# Side-chain substitutions in a minibinder against bacterial cytochrome c

The target was a bacterial cytochrome c, a member of a family of heme proteins best known for carrying electrons.

Target sequence: MKNKNYLPSMTAIVLMSFLFMGFKTQAQEKWVAPASADKIINPIKSDANAATNGKKIYKMLCVVCHGAKGKGDGVGGAGLTPKPTNLTSAEFQAQTDGAIFWKIQTGRSPMASYETSIPEKKRWEIINYIRTLK

Starting minibinder, 77 residues: EKLTEEQFDTIMELMQKYFPDADDPEVILILNENIQILLEKLPKMSREKYERVIRRLAELMRQGKATPEELRRLIEQ

Predicted complex (target, then binder):
């Protein structure tokens, strides 16, 4: 009686699934906005009210995954792959406002696209708030 | 269809009015289940209808019945 017969078959099926899914991970794991996004200028960068307004929106739409302090530890982010980004990190904060705007607009699963659901000015308000997270 | 700033502000005001404990983890998770449907579907409704949908969702929330399925039913009315 050969208890090992199904193990090779299941291993082969799992390996084929991973290869078909394309676990070539470098480009898909690192989320980099196109260079053209760096040219998008935040039109309300100097608006004194923008971060306050952005905080309200962040609490309603972003906090679930990114957490109240932006550390990527929100209750809705548990078990997500990739994990929600830590918005306080030096690597994240080094991005241009345009790159962050592009990412909010475009999304990347599991993060939704906000192109239709959050107006552009409101996305800039969120970005101004995110800049306060250190 | 993209939300206007006016539509977005109205939705946010109504959501804050009817879901004041958005800092509560249980409330946050329930809102997360429903908010994407609201943001997607509400631009396709008249002003009167979407105000009624949000009010009814809040009533269902108080009854422990605020699910994505019930929200879709309210929208289809």
């Amino acid at each position: 009686m050969k208890n090992k017969n199904y193990l090779p078959s299941m291993t082969a099926i799992v390996l084929m699934s991973f290869l078909f899914m394309g676990f070539k991970t470098q480009a898909q794991e690192k989320w980099v906005a196109p260079a053209s996004a760096d040219k998008i200028i935040n039109p309300i960068k100097s608006d004194a009210n923008a971060a306050t307004n952005g905080k309200k929106i962040y609490k309603m739409l972003c906090v679930v995954c990114h957490g109240a302090k932006g550390k990527g530890d929100g209750v809705g982010g548990a078990g997500l792959t990739p994990k929600p980004t830590n918005l306080t990190s030096a690597e994240f904060q080094a991005q241009t406002d345009g790159a962050i705007f592009w990412k909010i607009q475009t999304g990347r699963s599991p993060m939704a696209s906000y192109e239709t659901s959050i107006p552009e000015k409101k996305r800039w308000e969120i970005i101004n708030y995110i800049r306060t997270l250190k | 269809e993209k939300l206007t700033e006016e539509q977005f502000d109205t939705i946010m005001e109504l959501m804050q009015k009817y879901f004041p404990d958005a800092d509560d983890p249980e409330v946050i998770l329930i809102l997360n289940e429903n908010i994407q449907i609201l943001l997607e579907k509400l631009p396709k409704m008249s002003r009167e209808k979407y105000e009624r949908v949000i009010r009814r969702l809040a009533e269902l929330m108080r009854q422990g019945k605020a699910t994505p399925e019930e929200l879709r039913r309210l929208i289809e009315q």

The site on the target combined helical residues (K56, I57, K59 to L61, V63 to C65, V75, G76, K121 and K122) with loop residues A112 and Y114 to P119. All structures and effects described here came from computation, and none was measured in the lab. Each binder mutant was made from the best design so far, the current lead, and compared with it.

## 1. V53I

V53, in the binder's third helix, had no stable contact with the target. Replacing it with isoleucine left computed binding essentially unchanged. I53 made no stable contact either, probably lying too far from the site to matter.

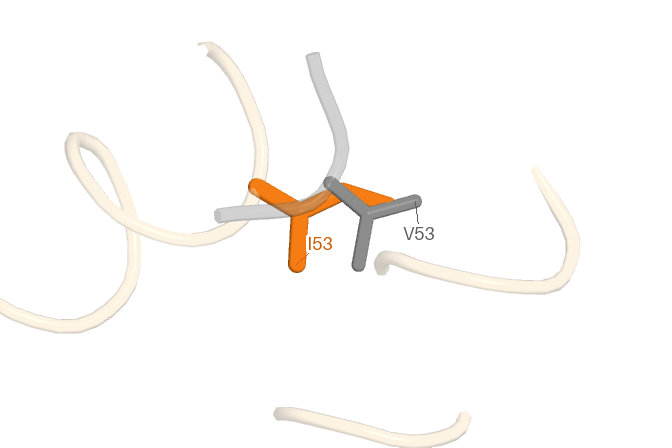
V53I, with the old side chain gray and the new one orange; target residues, blue in close-ups, were too distant to draw. The close-ups each come from a single predicted structure, whose polar contacts are dashed; the text goes by what most predictions agree on, which may be fewer bonds.

## 2. F8N

F8, in the binder's first helix, nestled among target residues I57, L61, S117, I118, P119 and K122. Asparagine brought a large predicted loss. The mutant could not be placed reliably on the target, presumably because a small polar amide could not stand in for the ring in this largely hydrophobic pocket.

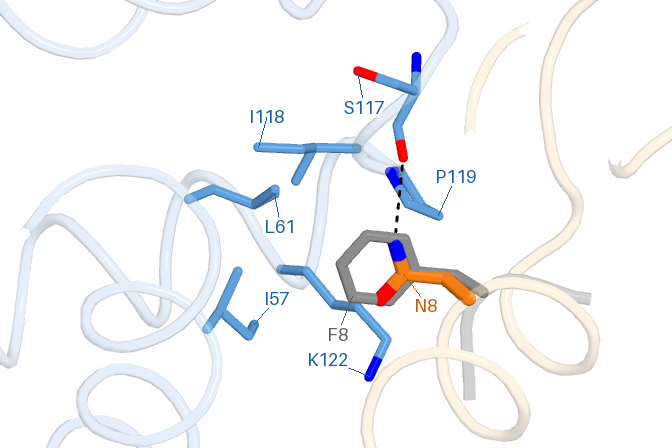
F8N with target residues I57, L61, S117, I118, P119 and K122.

## 3. L29K

L29, in the binder's second helix, rested against target V75. With lysine there, the design was about as likely to bind, by the model. K29 still touched V75, suggesting that its carbon chain could substitute for leucine's.

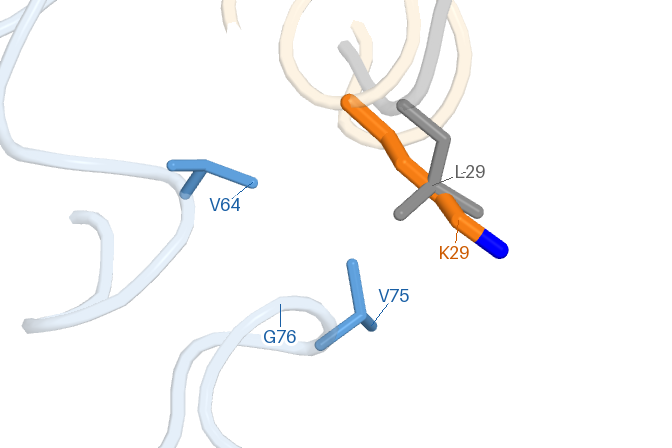
L29K with target residues V64, V75 and G76.

## 4. Q36K

Farther along that helix, Q36 only grazed target A112 and Y114. Lysine was computed to be neutral, and the starting design remained the current lead. K36 found no lasting partner, and binder D23 lost its salt bridge to target K59. Neither interaction appeared essential.

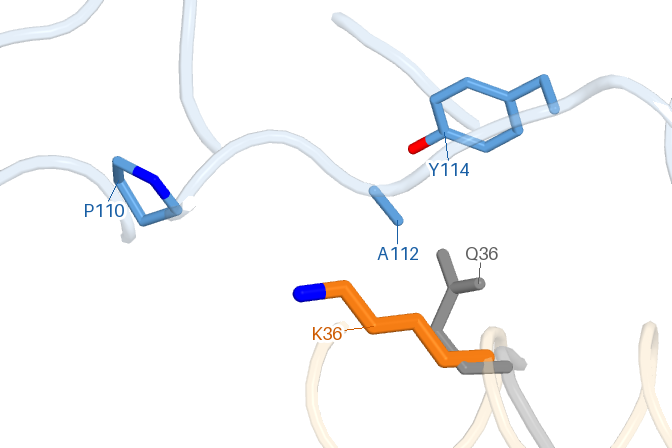
Q36K with target residues P110, A112 and Y114.

## 5. L3V

L3, in the binder's opening loop, touched target S117 and formed a backbone-to-backbone hydrogen bond with target T116. Valine gave a predicted gain, and this mutant became the current lead.

V3 kept both interactions. Elsewhere, binder Q16 met target M60, binder P25 met target V75, and binder D21 replaced D23 in the salt bridge to target K59. The shorter, branched side chain may have helped indirectly, by changing how the binder sat.

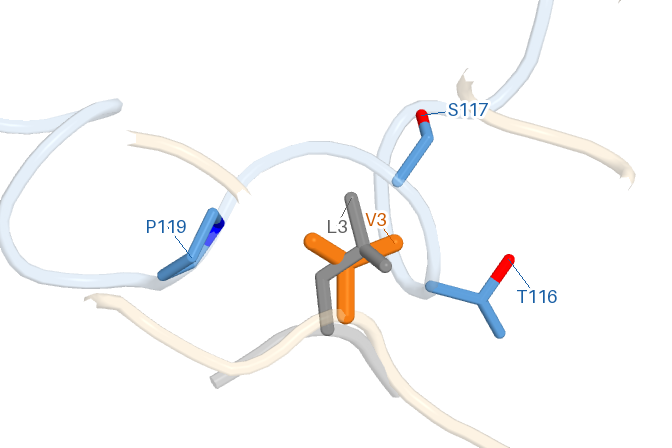
L3V with target residues T116, S117 and P119.

## 6. V3Q

Glutamine next replaced binder V3, which contacted target T116 and S117. Computed binding went down, so valine stayed. Q3 kept those contacts and added target P119, but binder D21 lost its salt bridge, and binder L31 and I35 left target M60. The longer polar side chain may have disturbed the wider fit.

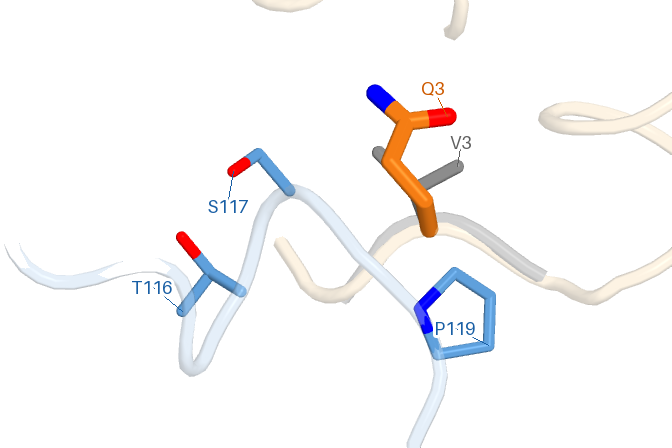
V3Q with target residues T116, S117 and P119.

## 7. I28Q

I28, in the binder's second helix, lay against target V64 and V75. Glutamine made little difference to predicted binding and was not retained. Q28 touched target V63 and V64, binder D23 took the salt bridge back from D21, and binder L31 left target M60. These shifts may have roughly cancelled.

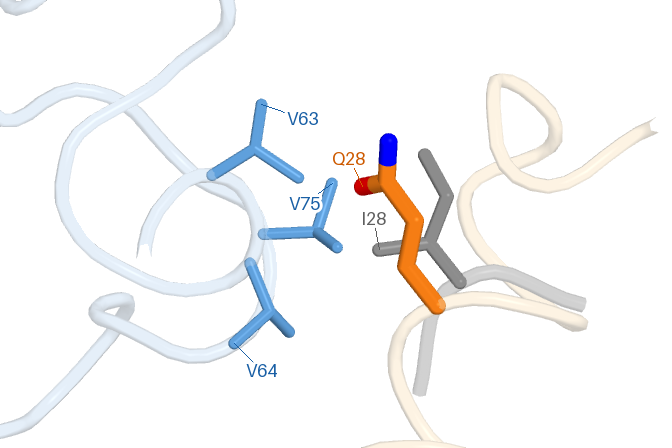
I28Q with target residues V63, V64 and V75.

## 8. F8W

In the current lead, binder F8 contacted target I57, L61, I118, P119 and K122. Tryptophan was computed to be unfavorable. W8 kept these neighbors and reached target M60, but binder Q16 and L31 lost that methionine, and the salt bridge moved from binder D21 to D23. The larger ring probably crowded a pocket better sized for phenylalanine.

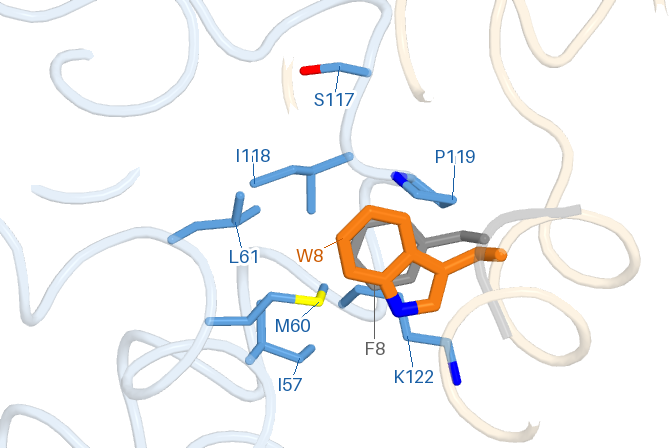
F8W with target residues including I57, M60, L61, I118 and P119.

## 9. K2F

K2, in the binder's opening loop, leaned on target T116. Computed binding held steady with phenylalanine, and lysine stayed. F2 touched target E115 as well as T116, but these polar residues likely offered an aromatic ring little useful burial.

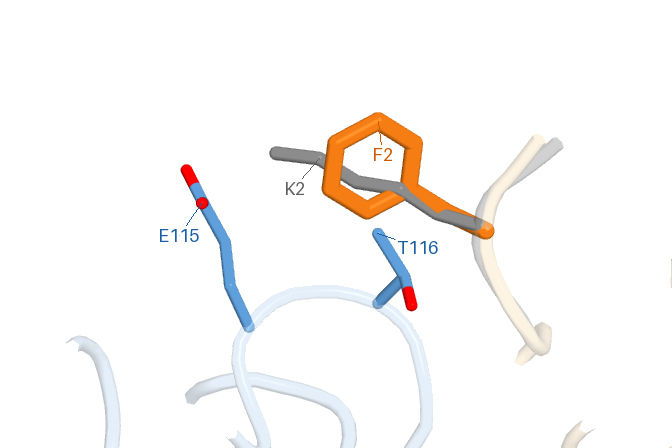
K2F with target residues E115 and T116.

## 10. L39G

L39, in the binder's second helix, sat against target L61 and S117. The glycine mutant was less likely to bind, by the model. G39 merely brushed target T116 and S117, while binder D21, L29 and L31 lost target K59, V75 and M60, respectively. Removing the side chain probably left a gap, and glycine also tends to destabilize helices.

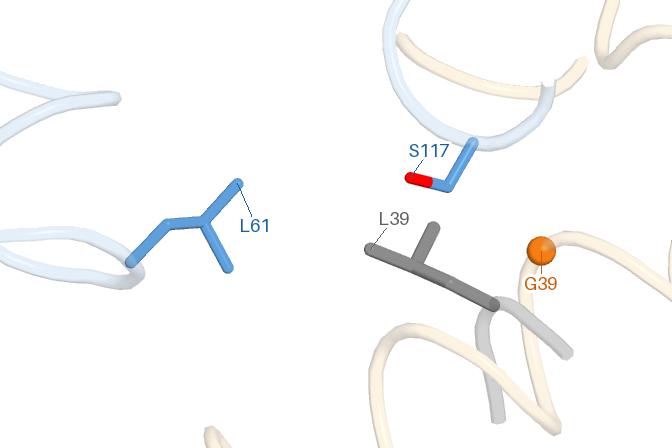
L39G with target residues L61 and S117.

## 11. I28E

Glutamate replaced binder I28, putting a charge beside target V64 and V75. There was no clear predicted gain or loss, so isoleucine remained. E28 only skimmed target V63, V64 and V75, while binder L29 picked up V64, perhaps compensating.

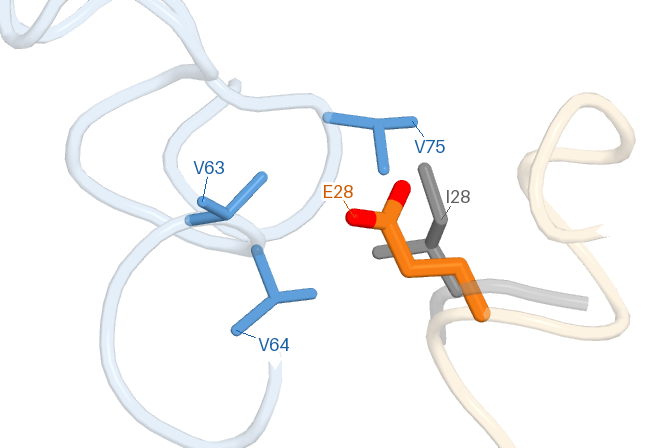
I28E with target residues V63, V64 and V75.

## 12. F8E

Binder F8, seated between target I57, L61, I118, P119 and K122, was changed to glutamate. Computed binding fell sharply. No dependable bound arrangement emerged. Despite the nearby lysine, burying a carboxylate among hydrophobic side chains was likely too costly.

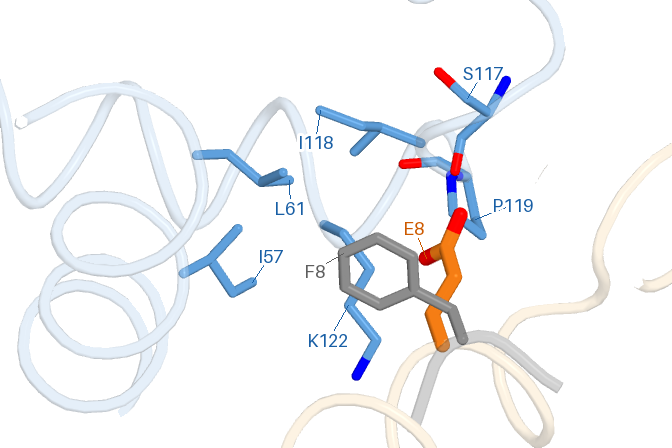
F8E laid onto the earlier design's pose, with target residues I57, L61, S117, I118, P119 and K122.

## 13. L39H

Histidine took the place of binder L39, next to target L61 and S117. The result was a predicted loss. H39 kept S117 but exchanged L61 for target Y114. Binder M12 gained target I57, while binder L31 and I35 left target M60 and the binder's D21 salt bridge broke. As with glycine, giving up leucine's hydrophobic contact with L61 was a plausible cause.

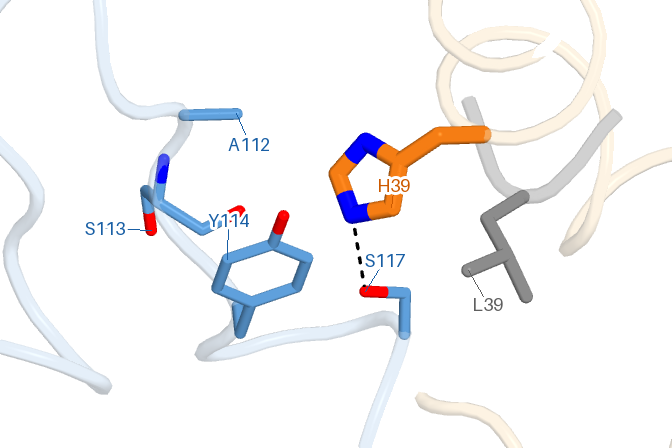
L39H, with the old binder laid onto the new pose, beside target residues A112, S113, Y114 and S117.

## 14. F8Q

Binder F8, whose ring spanned from target I57 and L61 to I118, P119 and K122, became glutamine. This was computed to be strongly unfavorable. Q8 held only P119 and K122. Binder M12 reached target K56 and I57, but binder Q16 and L31 lost target M60. The amide apparently left the pocket's most hydrophobic part unfilled.

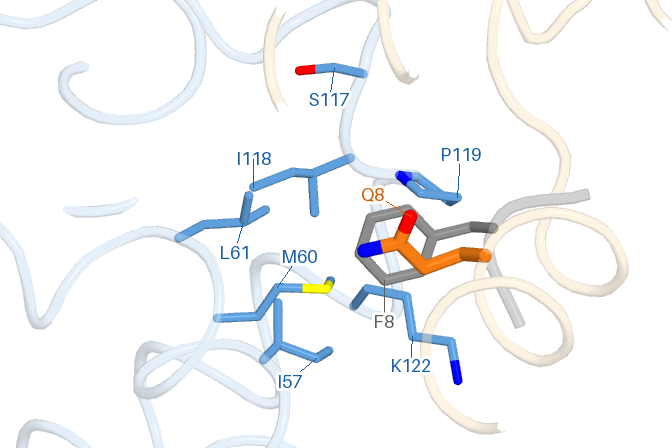
F8Q with target residues including I57, L61, I118, P119 and K122.

## 15. I11F

I11, in the binder's first helix, had no persistent target contact. With phenylalanine, computed binding went up, and I11F joined L3V in the current lead.

F11 reached target M60 and L61, and binder M12 added target K56 and I57. Binder Q16 and L31 gave up M60, and the salt bridge returned from binder D21 to D23. The ring probably bridged a gap that isoleucine could not, extending the hydrophobic surface beside binder F8.

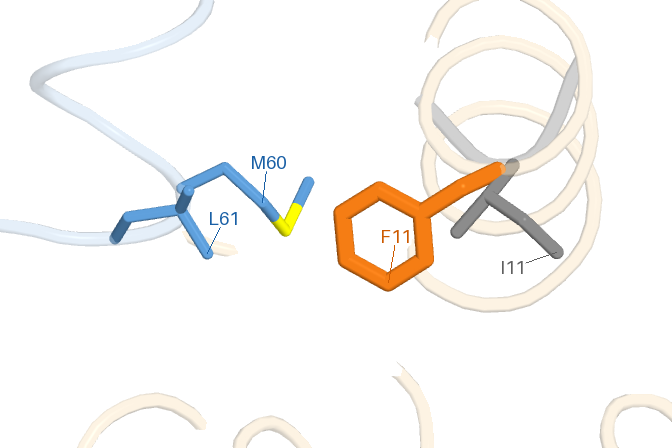
I11F with target residues M60 and L61.

## 16. I28Q

With F11 in place, binder I28 touched only target V64, and glutamine was tried again. The substitution was computed to be favorable and was kept. Q28 contacted target V63 as well as V64.

It had made the same contacts in mutant 7 to no net effect, so they alone did not explain the result. This time no other contact was lost, which suggested that the benefit depended on the surrounding design.

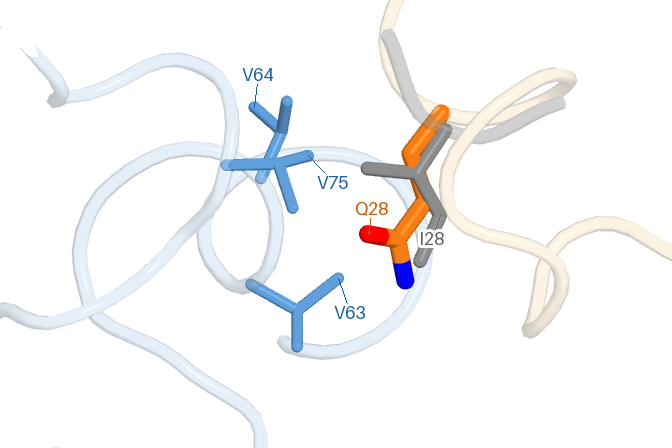
I28Q with target residues V63, V64 and V75.

## What the predictions favored

The best design carried L3V+I11F+I28Q. It had a confidently modelled interface and showed a large predicted gain over the start.

Final sequence: EKVTEEQFDTFMELMQKYFPDADDPEVQLILNENIQILLEKLPKMSREKYERVIRRLAELMRQGKATPEELRRLIEQ

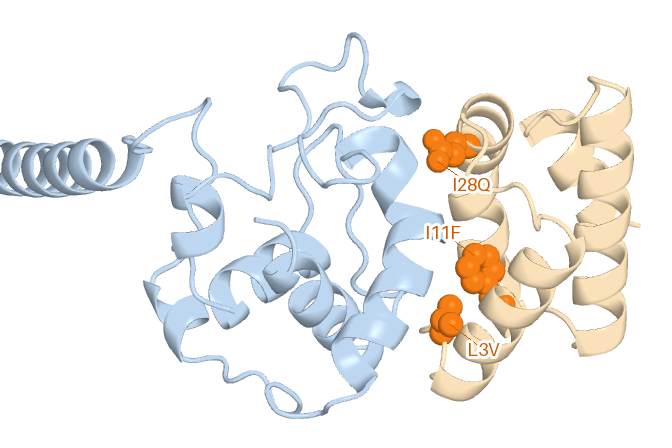
The final complex, with the target pale blue, the binder pale orange and side chains that differ from the start as orange spheres.

The predictions favored a hydrophobic binder face over target I57, M60, L61 and I118. Binder position 8 was the most sensitive tested, with phenylalanine ahead of every alternative. A second phenylalanine at 11 and leucine at 39 were also preferred, while binder M12, M15 and I35 completed the patch.

Around that center, compact valine was favored at binder position 3, as was glutamine at 28 once F11 was present. Binder positions 2, 29, 36 and 53 tolerated the substitutions tried. Binder D9 and D23 formed salt bridges with target K122 and K59, though neither was tested directly.

Above all, the predictions argued against polar or charged side chains at binder position 8. They also disfavored tryptophan there, glutamine at 3, and glycine or histidine at 39.